User: A tyrosine on one strand of the DUF6881 domain-containing protein from Tenacibaculum maritimum lies against two loops of a nanobody at once. Here is the pair.

Target: MNYYKAKWLTATKEDPFRMIFEIGSDRFETRKIEFFERGLYGYAYNELEFNGTGLGTVPVPPIKEINESPEFEVEEITKSEFEFLWTLLIKNNTPNATEEDNS

Starting nanobody: QVQLQESGGGLVQAGGSLRLSCAASGNIFGIISTGWYRQAPGKERELVASINVLGDTDYADSVKGRFTISRDNAKNTVYLQMNSLKPEDTAVYYCAALRNIPIDPGSRTGVNTDYWGQGTQVTVSS

What surrounds that tyrosine?

Expert: It is the target's Tyr41, met by the binder's CDR1 and CDR3. The site also includes a helix carrying Leu85 and Leu88, and strands carrying Arg18 and Phe35. All structures and binding outcomes here are predictions, with no measured affinities behind them. Numbering runs sequentially along each chain, without an antibody scheme. Each candidate adds mutations to the parent, the best nanobody so far.

User: What about isoleucine 32 to tyrosine with valine 53 to tryptophan? In CDR1, Ile32 packs against target Gly39 and Tyr41; in CDR2, Val53 meets Phe35, Leu85 and Leu88.

Expert: Predicted affinity decreases sharply, and no reliable pose emerges. Two large rings probably overfill spaces suited to compact side chains, though either could be responsible.

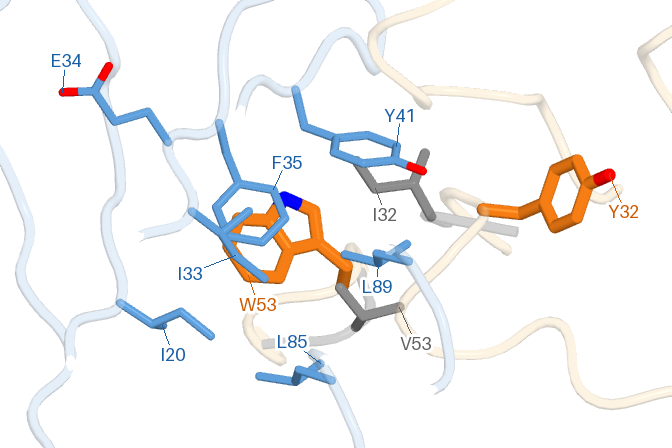
Tyr32 and Trp53, overlaid on the parent's pose near target Phe35 and Tyr41, with old side chains gray, new ones orange and target residues blue. These views use one predicted model apiece and draw its polar contacts as dashes; some don't hold up in repeat predictions, and the text doesn't count them.

User: In CDR3, Thr109 has a backbone hydrogen bond to target Asn51, and Gly110 grazes Leu40. What of threonine 109 to tyrosine and glycine 110 to leucine?

Expert: Predicted affinity is about unchanged. Leu110 packs on Leu40, but Tyr109 finds no lasting partner. Gains and losses elsewhere seem to cancel, and the parent stays.

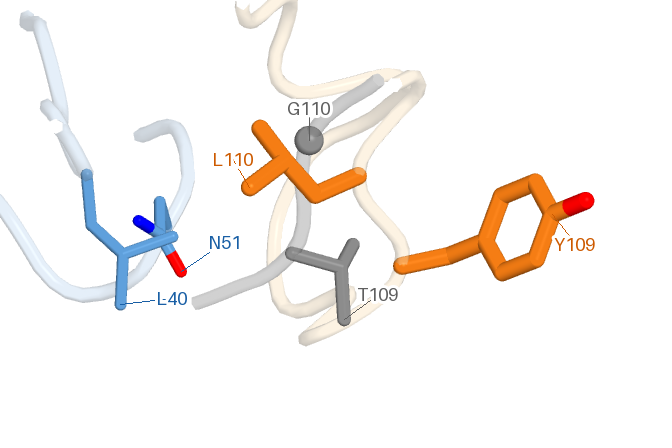
Tyr109 and Leu110 with target Leu40 and Asn51.

User: And glycine 30 to leucine with isoleucine 31 to glutamate? In CDR1, Gly30 hydrogen-bonds to target Leu88, backbone to backbone, while Ile31 brushes Leu88 and Leu89.

Expert: This is a far poorer predicted binder, with no dependable pose. A side chain at 30 may obstruct the close backbone approach, and a charge may sit badly beside leucines.

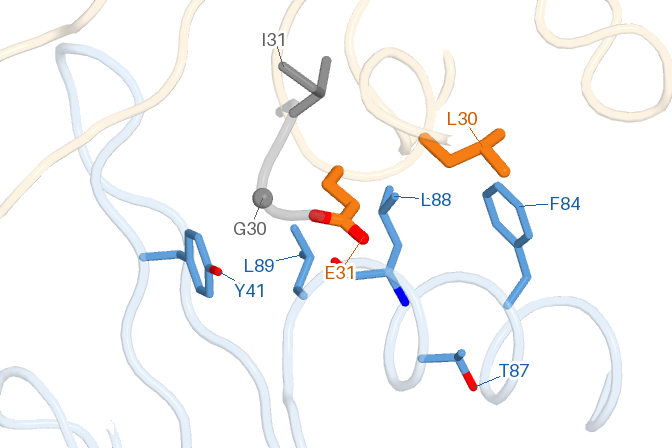
Leu30 and Glu31, overlaid on the parent's pose near target Leu88 and Leu89.

User: How about isoleucine 32 to serine and leucine 98 to glycine? Ile32 rests on target Gly39 and Tyr41, and CDR3's Leu98 skims Arg38 and Gly39.

Expert: The predicted effect is strongly negative, leaving the placement uncertain. Both mutations remove hydrophobic bulk, which plausibly supports the loops and their packing.

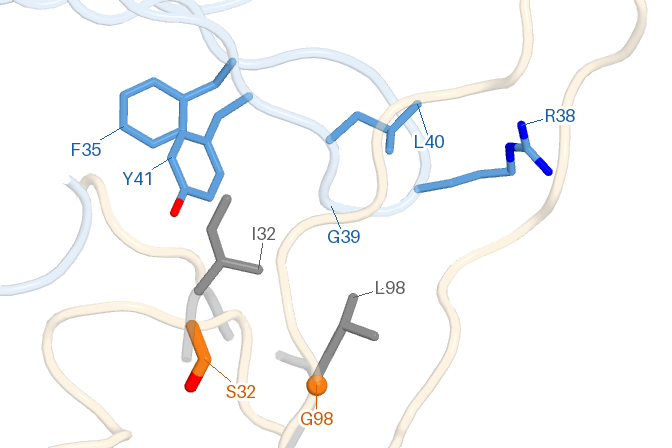
Ser32 and Gly98, overlaid on the parent's pose near target Gly39 and Tyr41.

User: What of glycine 30 to aspartate with leucine 54 to glutamate? Gly30 bonds to target Leu88, and CDR2's Leu54 lies against Arg18 and Phe35.

Expert: Predicted affinity decreases steeply, without a trustworthy pose. Glutamate might pair with arginine, but it offers Phe35 less hydrophobic surface. Losing the glycine could equally explain the result.

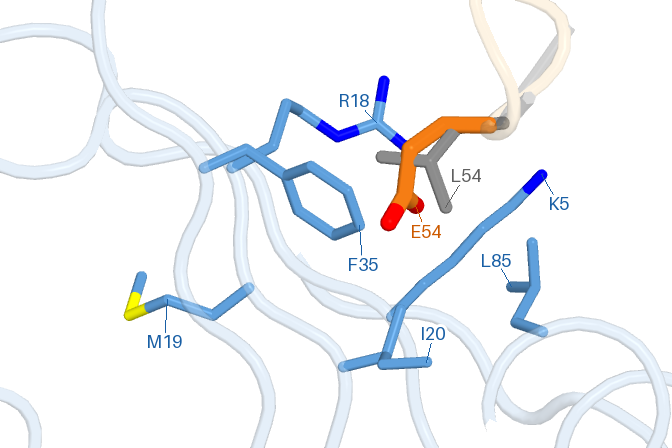
Glu54, overlaid on the parent's pose near target Arg18 and Phe35.

User: Consider phenylalanine 29 to glycine and asparagine 100 to serine. CDR1's Phe29 covers target Leu88 through Lys91. CDR3's Asn100 packs on Gly39 and Leu40, with a backbone hydrogen bond to Tyr41.

Expert: This is a better predicted binder and becomes the parent. Gly29 makes only light contact. Ser100 packs on target Tyr41, bonds to Gly39's backbone and uses its own backbone to bind Asn93. Binder Arg99 and Asn112 also gain hydrogen bonds, while Val53 loses Leu88. Smaller residues may let the loops settle closer, but the credit belongs to the pair.

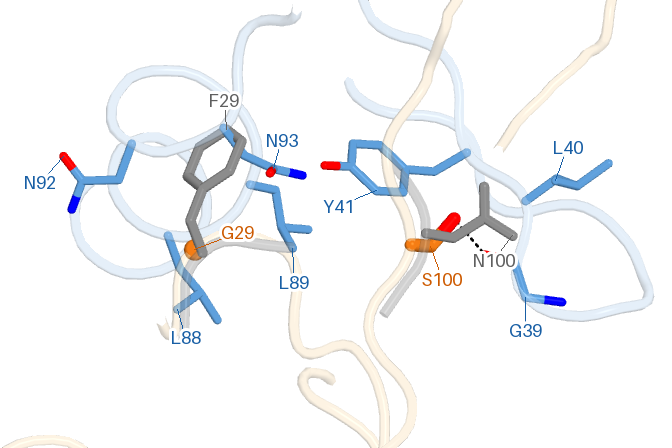
Gly29 and Ser100 with target Gly39, Tyr41, Leu88 and Asn93.

User: What about glycine 30 to tryptophan and proline 102 to isoleucine? Gly30 holds target Leu88's backbone, and CDR3's Pro102 sits against Tyr41 and Phe50.

Expert: The predicted effect is heavily negative, and no convincing pose remains. Tryptophan may crowd the helix, while losing proline could loosen CDR3.

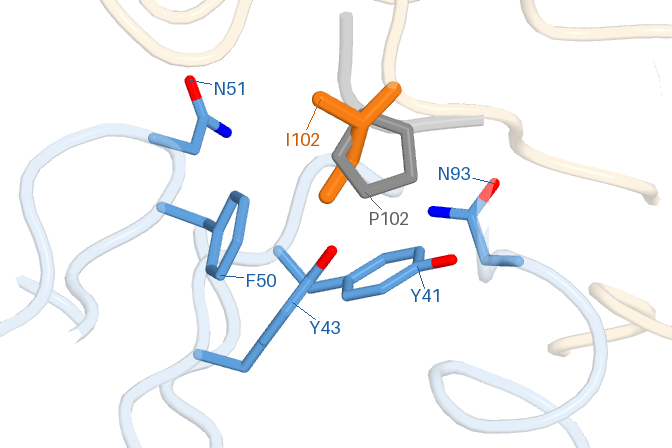
Ile102 with target Tyr41, Tyr43 and Phe50.

User: And glycine 29 to asparagine with isoleucine 103 to methionine? Gly29 grazes target Leu88, Asn92 and Asn93; CDR3's Ile103 grazes Phe50, Asn51 and Pro95.

Expert: The predicted effect is neutral, so neither is kept. Asn29 packs on Asn92 and Asn93, while Met103 stays peripheral. The added contact apparently buys little.

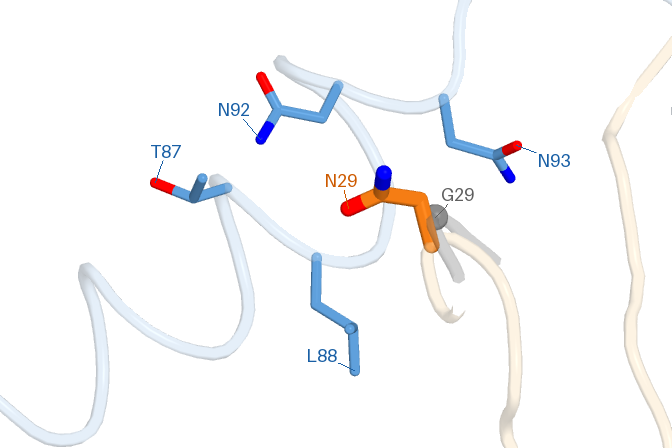
Asn29 with target Leu88, Asn92 and Asn93.

User: In CDR3, Pro105 packs on target Phe50, while Arg108 packs on Phe36 and bonds to Glu14's backbone. What of proline 105 to arginine and arginine 108 to aspartate?

Expert: Predicted affinity increases, and both mutations enter the parent. Yet neither new residue holds a steady contact, and the loop loses further links to target Phe50 and Asn51. The contacts do not explain this gain.

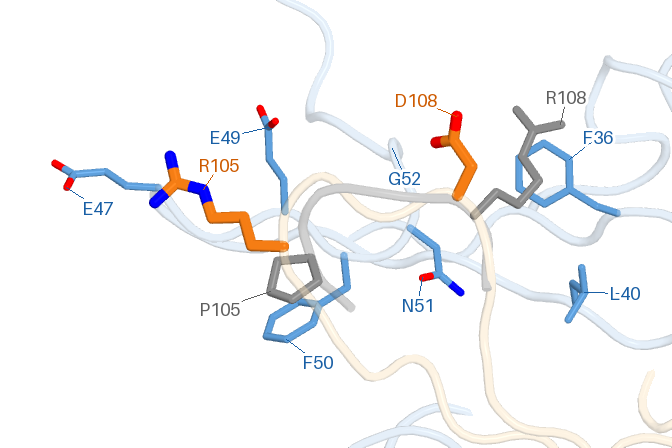
Arg105 and Asp108 with target Phe36, Phe50 and Asn51.

User: How about leucine 54 to isoleucine with arginine 99 to lysine? Leu54 meets target Arg18 and Phe35, and CDR3's Arg99 lightly touches Asn93.

Expert: Predicted affinity holds level, and the parent stands. Ile54 keeps both contacts and adds a backbone hydrogen bond to target Lys5, while Lys99 still brushes Asn93. Both swaps preserve the chemistry, which probably explains the tolerance.

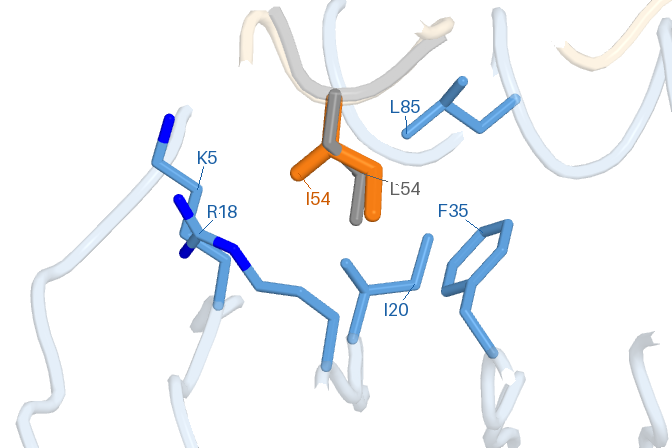
Ile54 with target Lys5, Arg18 and Phe35.

User: What about glycine 29 to glutamine and valine 111 to asparagine? Gly29 skims target Leu88, Asn92 and Asn93; CDR3's Val111 has no steady partner.

Expert: This candidate is a much poorer predicted binder. Gln29 packs on both target asparagines and bonds to Asn92's backbone, but Ser100 loses its bond to Asn93. Asn111 makes no stable contact. Since position 29 has tolerated other side chains, disturbance of CDR3 at 111 is another possibility.

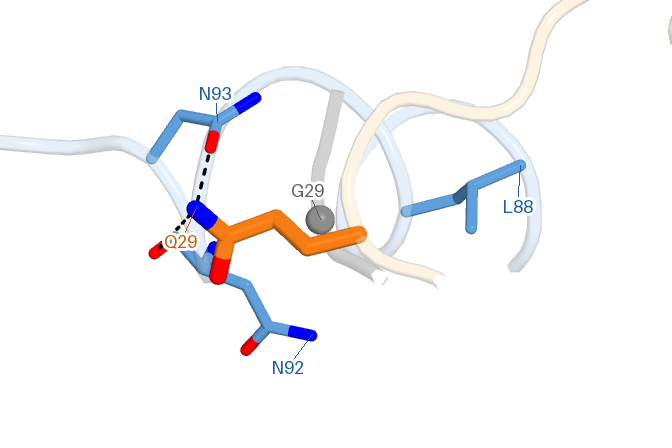
Gln29 with target Leu88, Asn92 and Asn93.

User: And glycine 30 to methionine with glycine 110 to asparagine? They respectively bond to target Leu88 and graze Leu40.

Expert: Predicted affinity decreases greatly, and the pose is unresolved. Position 110 accepted leucine earlier, so suspicion falls mainly on 30.

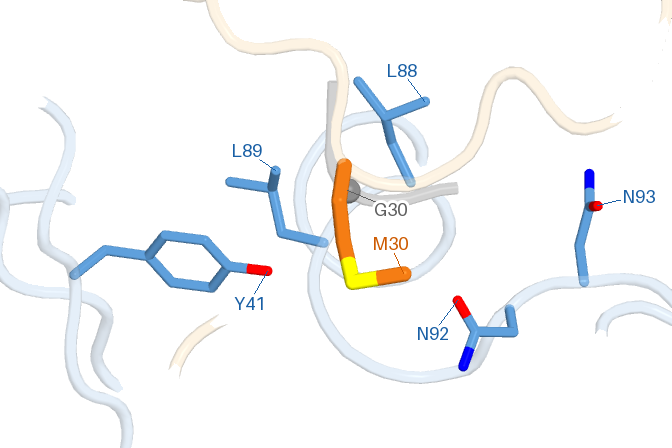
Met30 with target Tyr41, Leu88 and Leu89.

User: What of aspartate 108 to tyrosine and asparagine 112 to proline, both in CDR3? Asp108 lacks a regular contact, and Asn112 bonds to target Arg38's backbone.

Expert: There is little change in predicted affinity, and neither carries forward. Pro112 packs on target Gly39 and Leu40, Tyr108 brushes Leu40, and binder Ile28 leaves Leu88. New packing may just offset the losses.

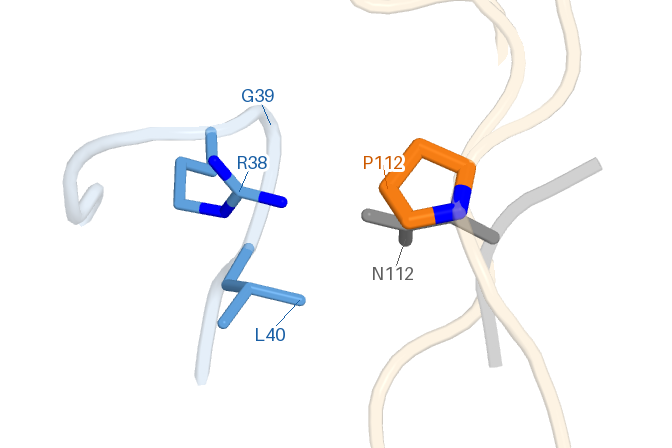
Pro112 with target Arg38, Gly39 and Leu40.

User: Consider glycine 29 to phenylalanine with glycine 30 to aspartate. The first grazes target Leu88, Asn92 and Asn93; the second bonds to Leu88.

Expert: The predicted effect is severely negative, with no credible pose. The starting nanobody accommodated Phe29, so Asp30 is the likelier cause.

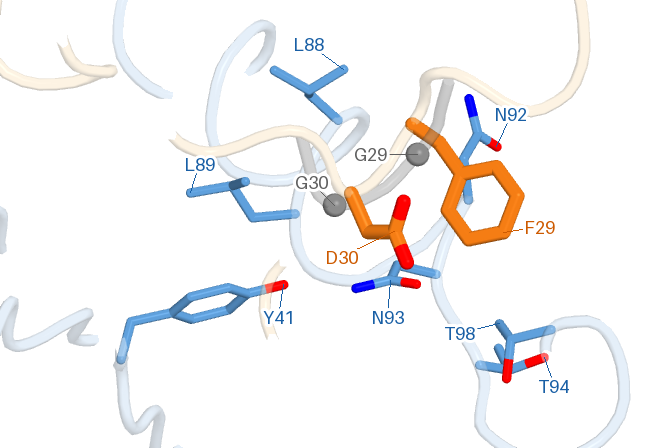
Phe29 and Asp30, overlaid on the parent's pose near target Leu88 and Asn92.

User: How about valine 53 to leucine and isoleucine 101 to valine? Val53 packs on target Phe35 and Leu85, and CDR3's Ile101 skims Asn93 and Pro95.

Expert: The result is a poorer predicted binder. Leu53 contacts Leu85, Leu88 and Leu89 but gives up Phe35, while Val101 grazes Tyr41 and Asn93. Bridging strand and helix may matter more than extra helix contact.

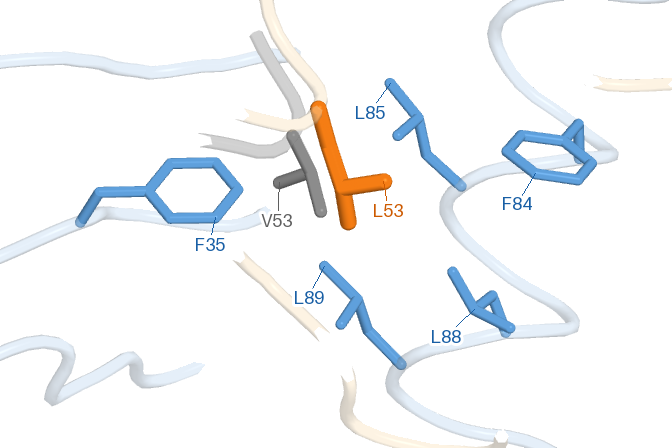
Leu53 with target Phe35, Leu85, Leu88 and Leu89.

User: What about serine 100 to arginine with isoleucine 101 to proline? Ser100 bonds to target Gly39, Tyr41 and Asn93 and packs on Tyr41; Ile101 brushes Asn93 and Pro95.

Expert: Predicted affinity decreases sharply. The pose shifts, and Arg100 packs on Leu40, keeping the Asn93 bond but losing Gly39 and Tyr41. Pro101 only grazes Asn93. Arginine is probably too long here, and proline may distort the backbone.

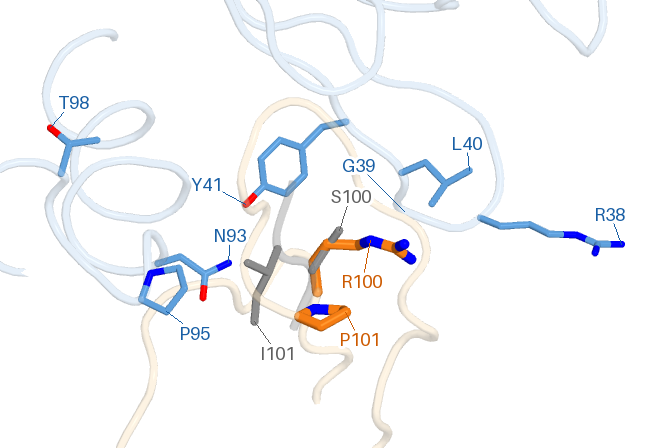
Arg100 and Pro101 with target Gly39, Leu40, Tyr41 and Asn93.

User: And proline 102 to histidine with isoleucine 103 to leucine? Pro102 now lies against target Tyr41 and Tyr43, and Ile103 grazes Asn51.

Expert: The predicted effect is negative. His102 packs on Tyr41 and Phe50 and bonds to Asn51, but leaves Tyr43; Leu103 has no lasting contact. A hydrogen bond may not repay the loss of proline's rigid fit.

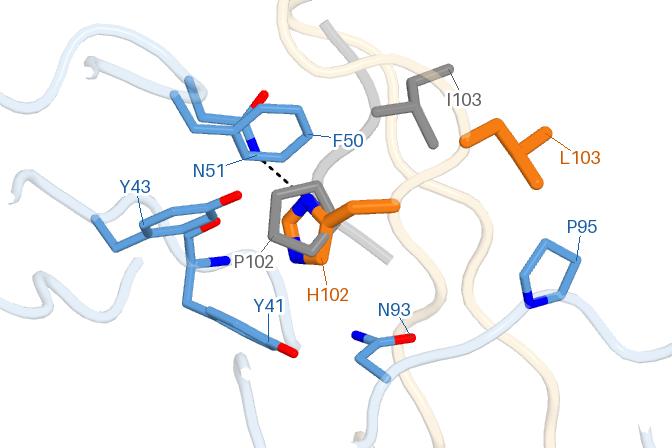
His102 and Leu103 with target Tyr41, Tyr43, Phe50 and Asn51.

User: What of aspartate 104 to glycine and serine 107 to leucine, in CDR3? Asp104 skims target Phe50 and Asn51, and Ser107 has no consistent partner.

Expert: Predicted affinity decreases. Gly104 and binder Asp108 gain backbone hydrogen bonds to Asn51, and Leu107 brushes Asn51 and Gly52. These contacts do not account for the decline; added flexibility might.

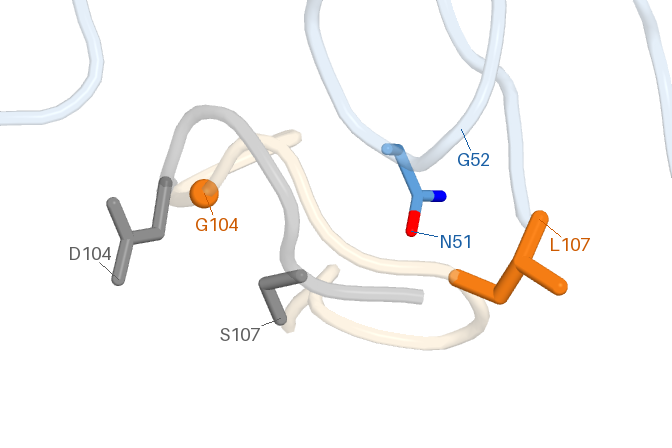
Gly104 and Leu107 with target Asn51 and Gly52.

User: How about isoleucine 103 to glutamate with asparagine 112 to threonine? Ile103 grazes target Asn51, and Asn112 bonds to Arg38's backbone.

Expert: This is a far better predicted binder and becomes the parent. The pose shifts, with Glu103 packing on Asn51 and Thr112 on Gly39. Binder Asp104 now packs on and bonds to target Tyr43, and Arg99 reaches Thr94's backbone, though Ile28 leaves Leu88. The gain plausibly comes from reseating CDR3, and neither mutation can be credited alone.

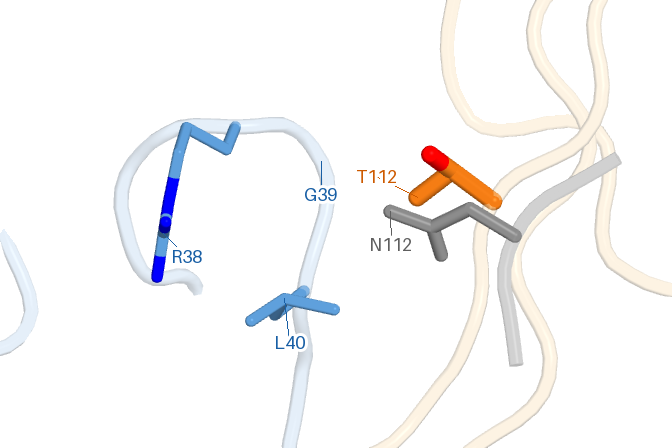
Thr112 with target Arg38, Gly39 and Leu40.

User: Which design is best overall?

Expert: That last candidate, a far better predicted binder than the start, with a confidently modelled interface. It carries Gly29, Ser100, Glu103, Arg105, Asp108 and Thr112.

Final nanobody: QVQLQESGGGLVQAGGSLRLSCAASGNIGGIISTGWYRQAPGKERELVASINVLGDTDYADSVKGRFTISRDNAKNTVYLQMNSLKPEDTAVYYCAALRSIPEDRGSDTGVTTDYWGQGTQVTVSS

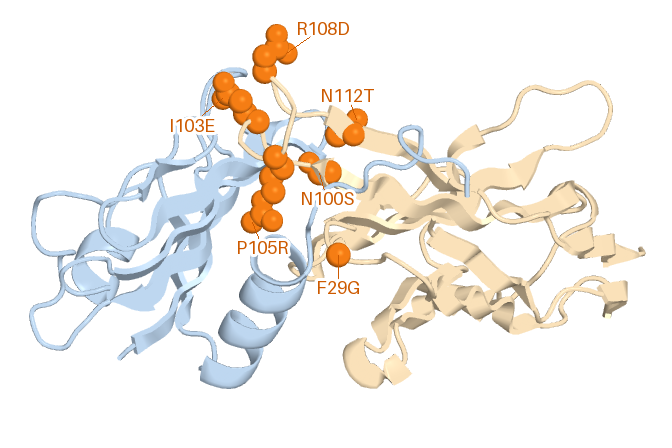
The final complex, with the target pale blue, the binder pale orange and side chains that differ from the start as orange spheres.

User: What does this target want from a binder?

Expert: The predictions favor glycine at binder position 30, bonded to target Leu88's backbone. Every candidate replacing it loses its pose, although each carries another mutation too. They also favor moderate hydrophobic side chains: Ile32 against target Tyr41, Val53 between Phe35 and Leu85, and leucine or isoleucine at 54, near the salt bridge from binder Asp56 to target Arg18.

In CDR3, they favor a small polar residue at 100 beside target Gly39, and proline at 102 against Tyr41 and Tyr43. Polar residues complete the interface: binder Arg99 bonds to target Asn93 and Thr94, Glu103 meets Asn51, Asp104 and Arg105 both bond to Tyr43, and Thr112 rests on Gly39.

The predictions argue against a side chain at 30, extra bulk at 53 or 100, large size changes at 32, and replacing Pro102. They also caution against chasing contacts, since several candidates gain hydrogen bonds while predicted affinity decreases.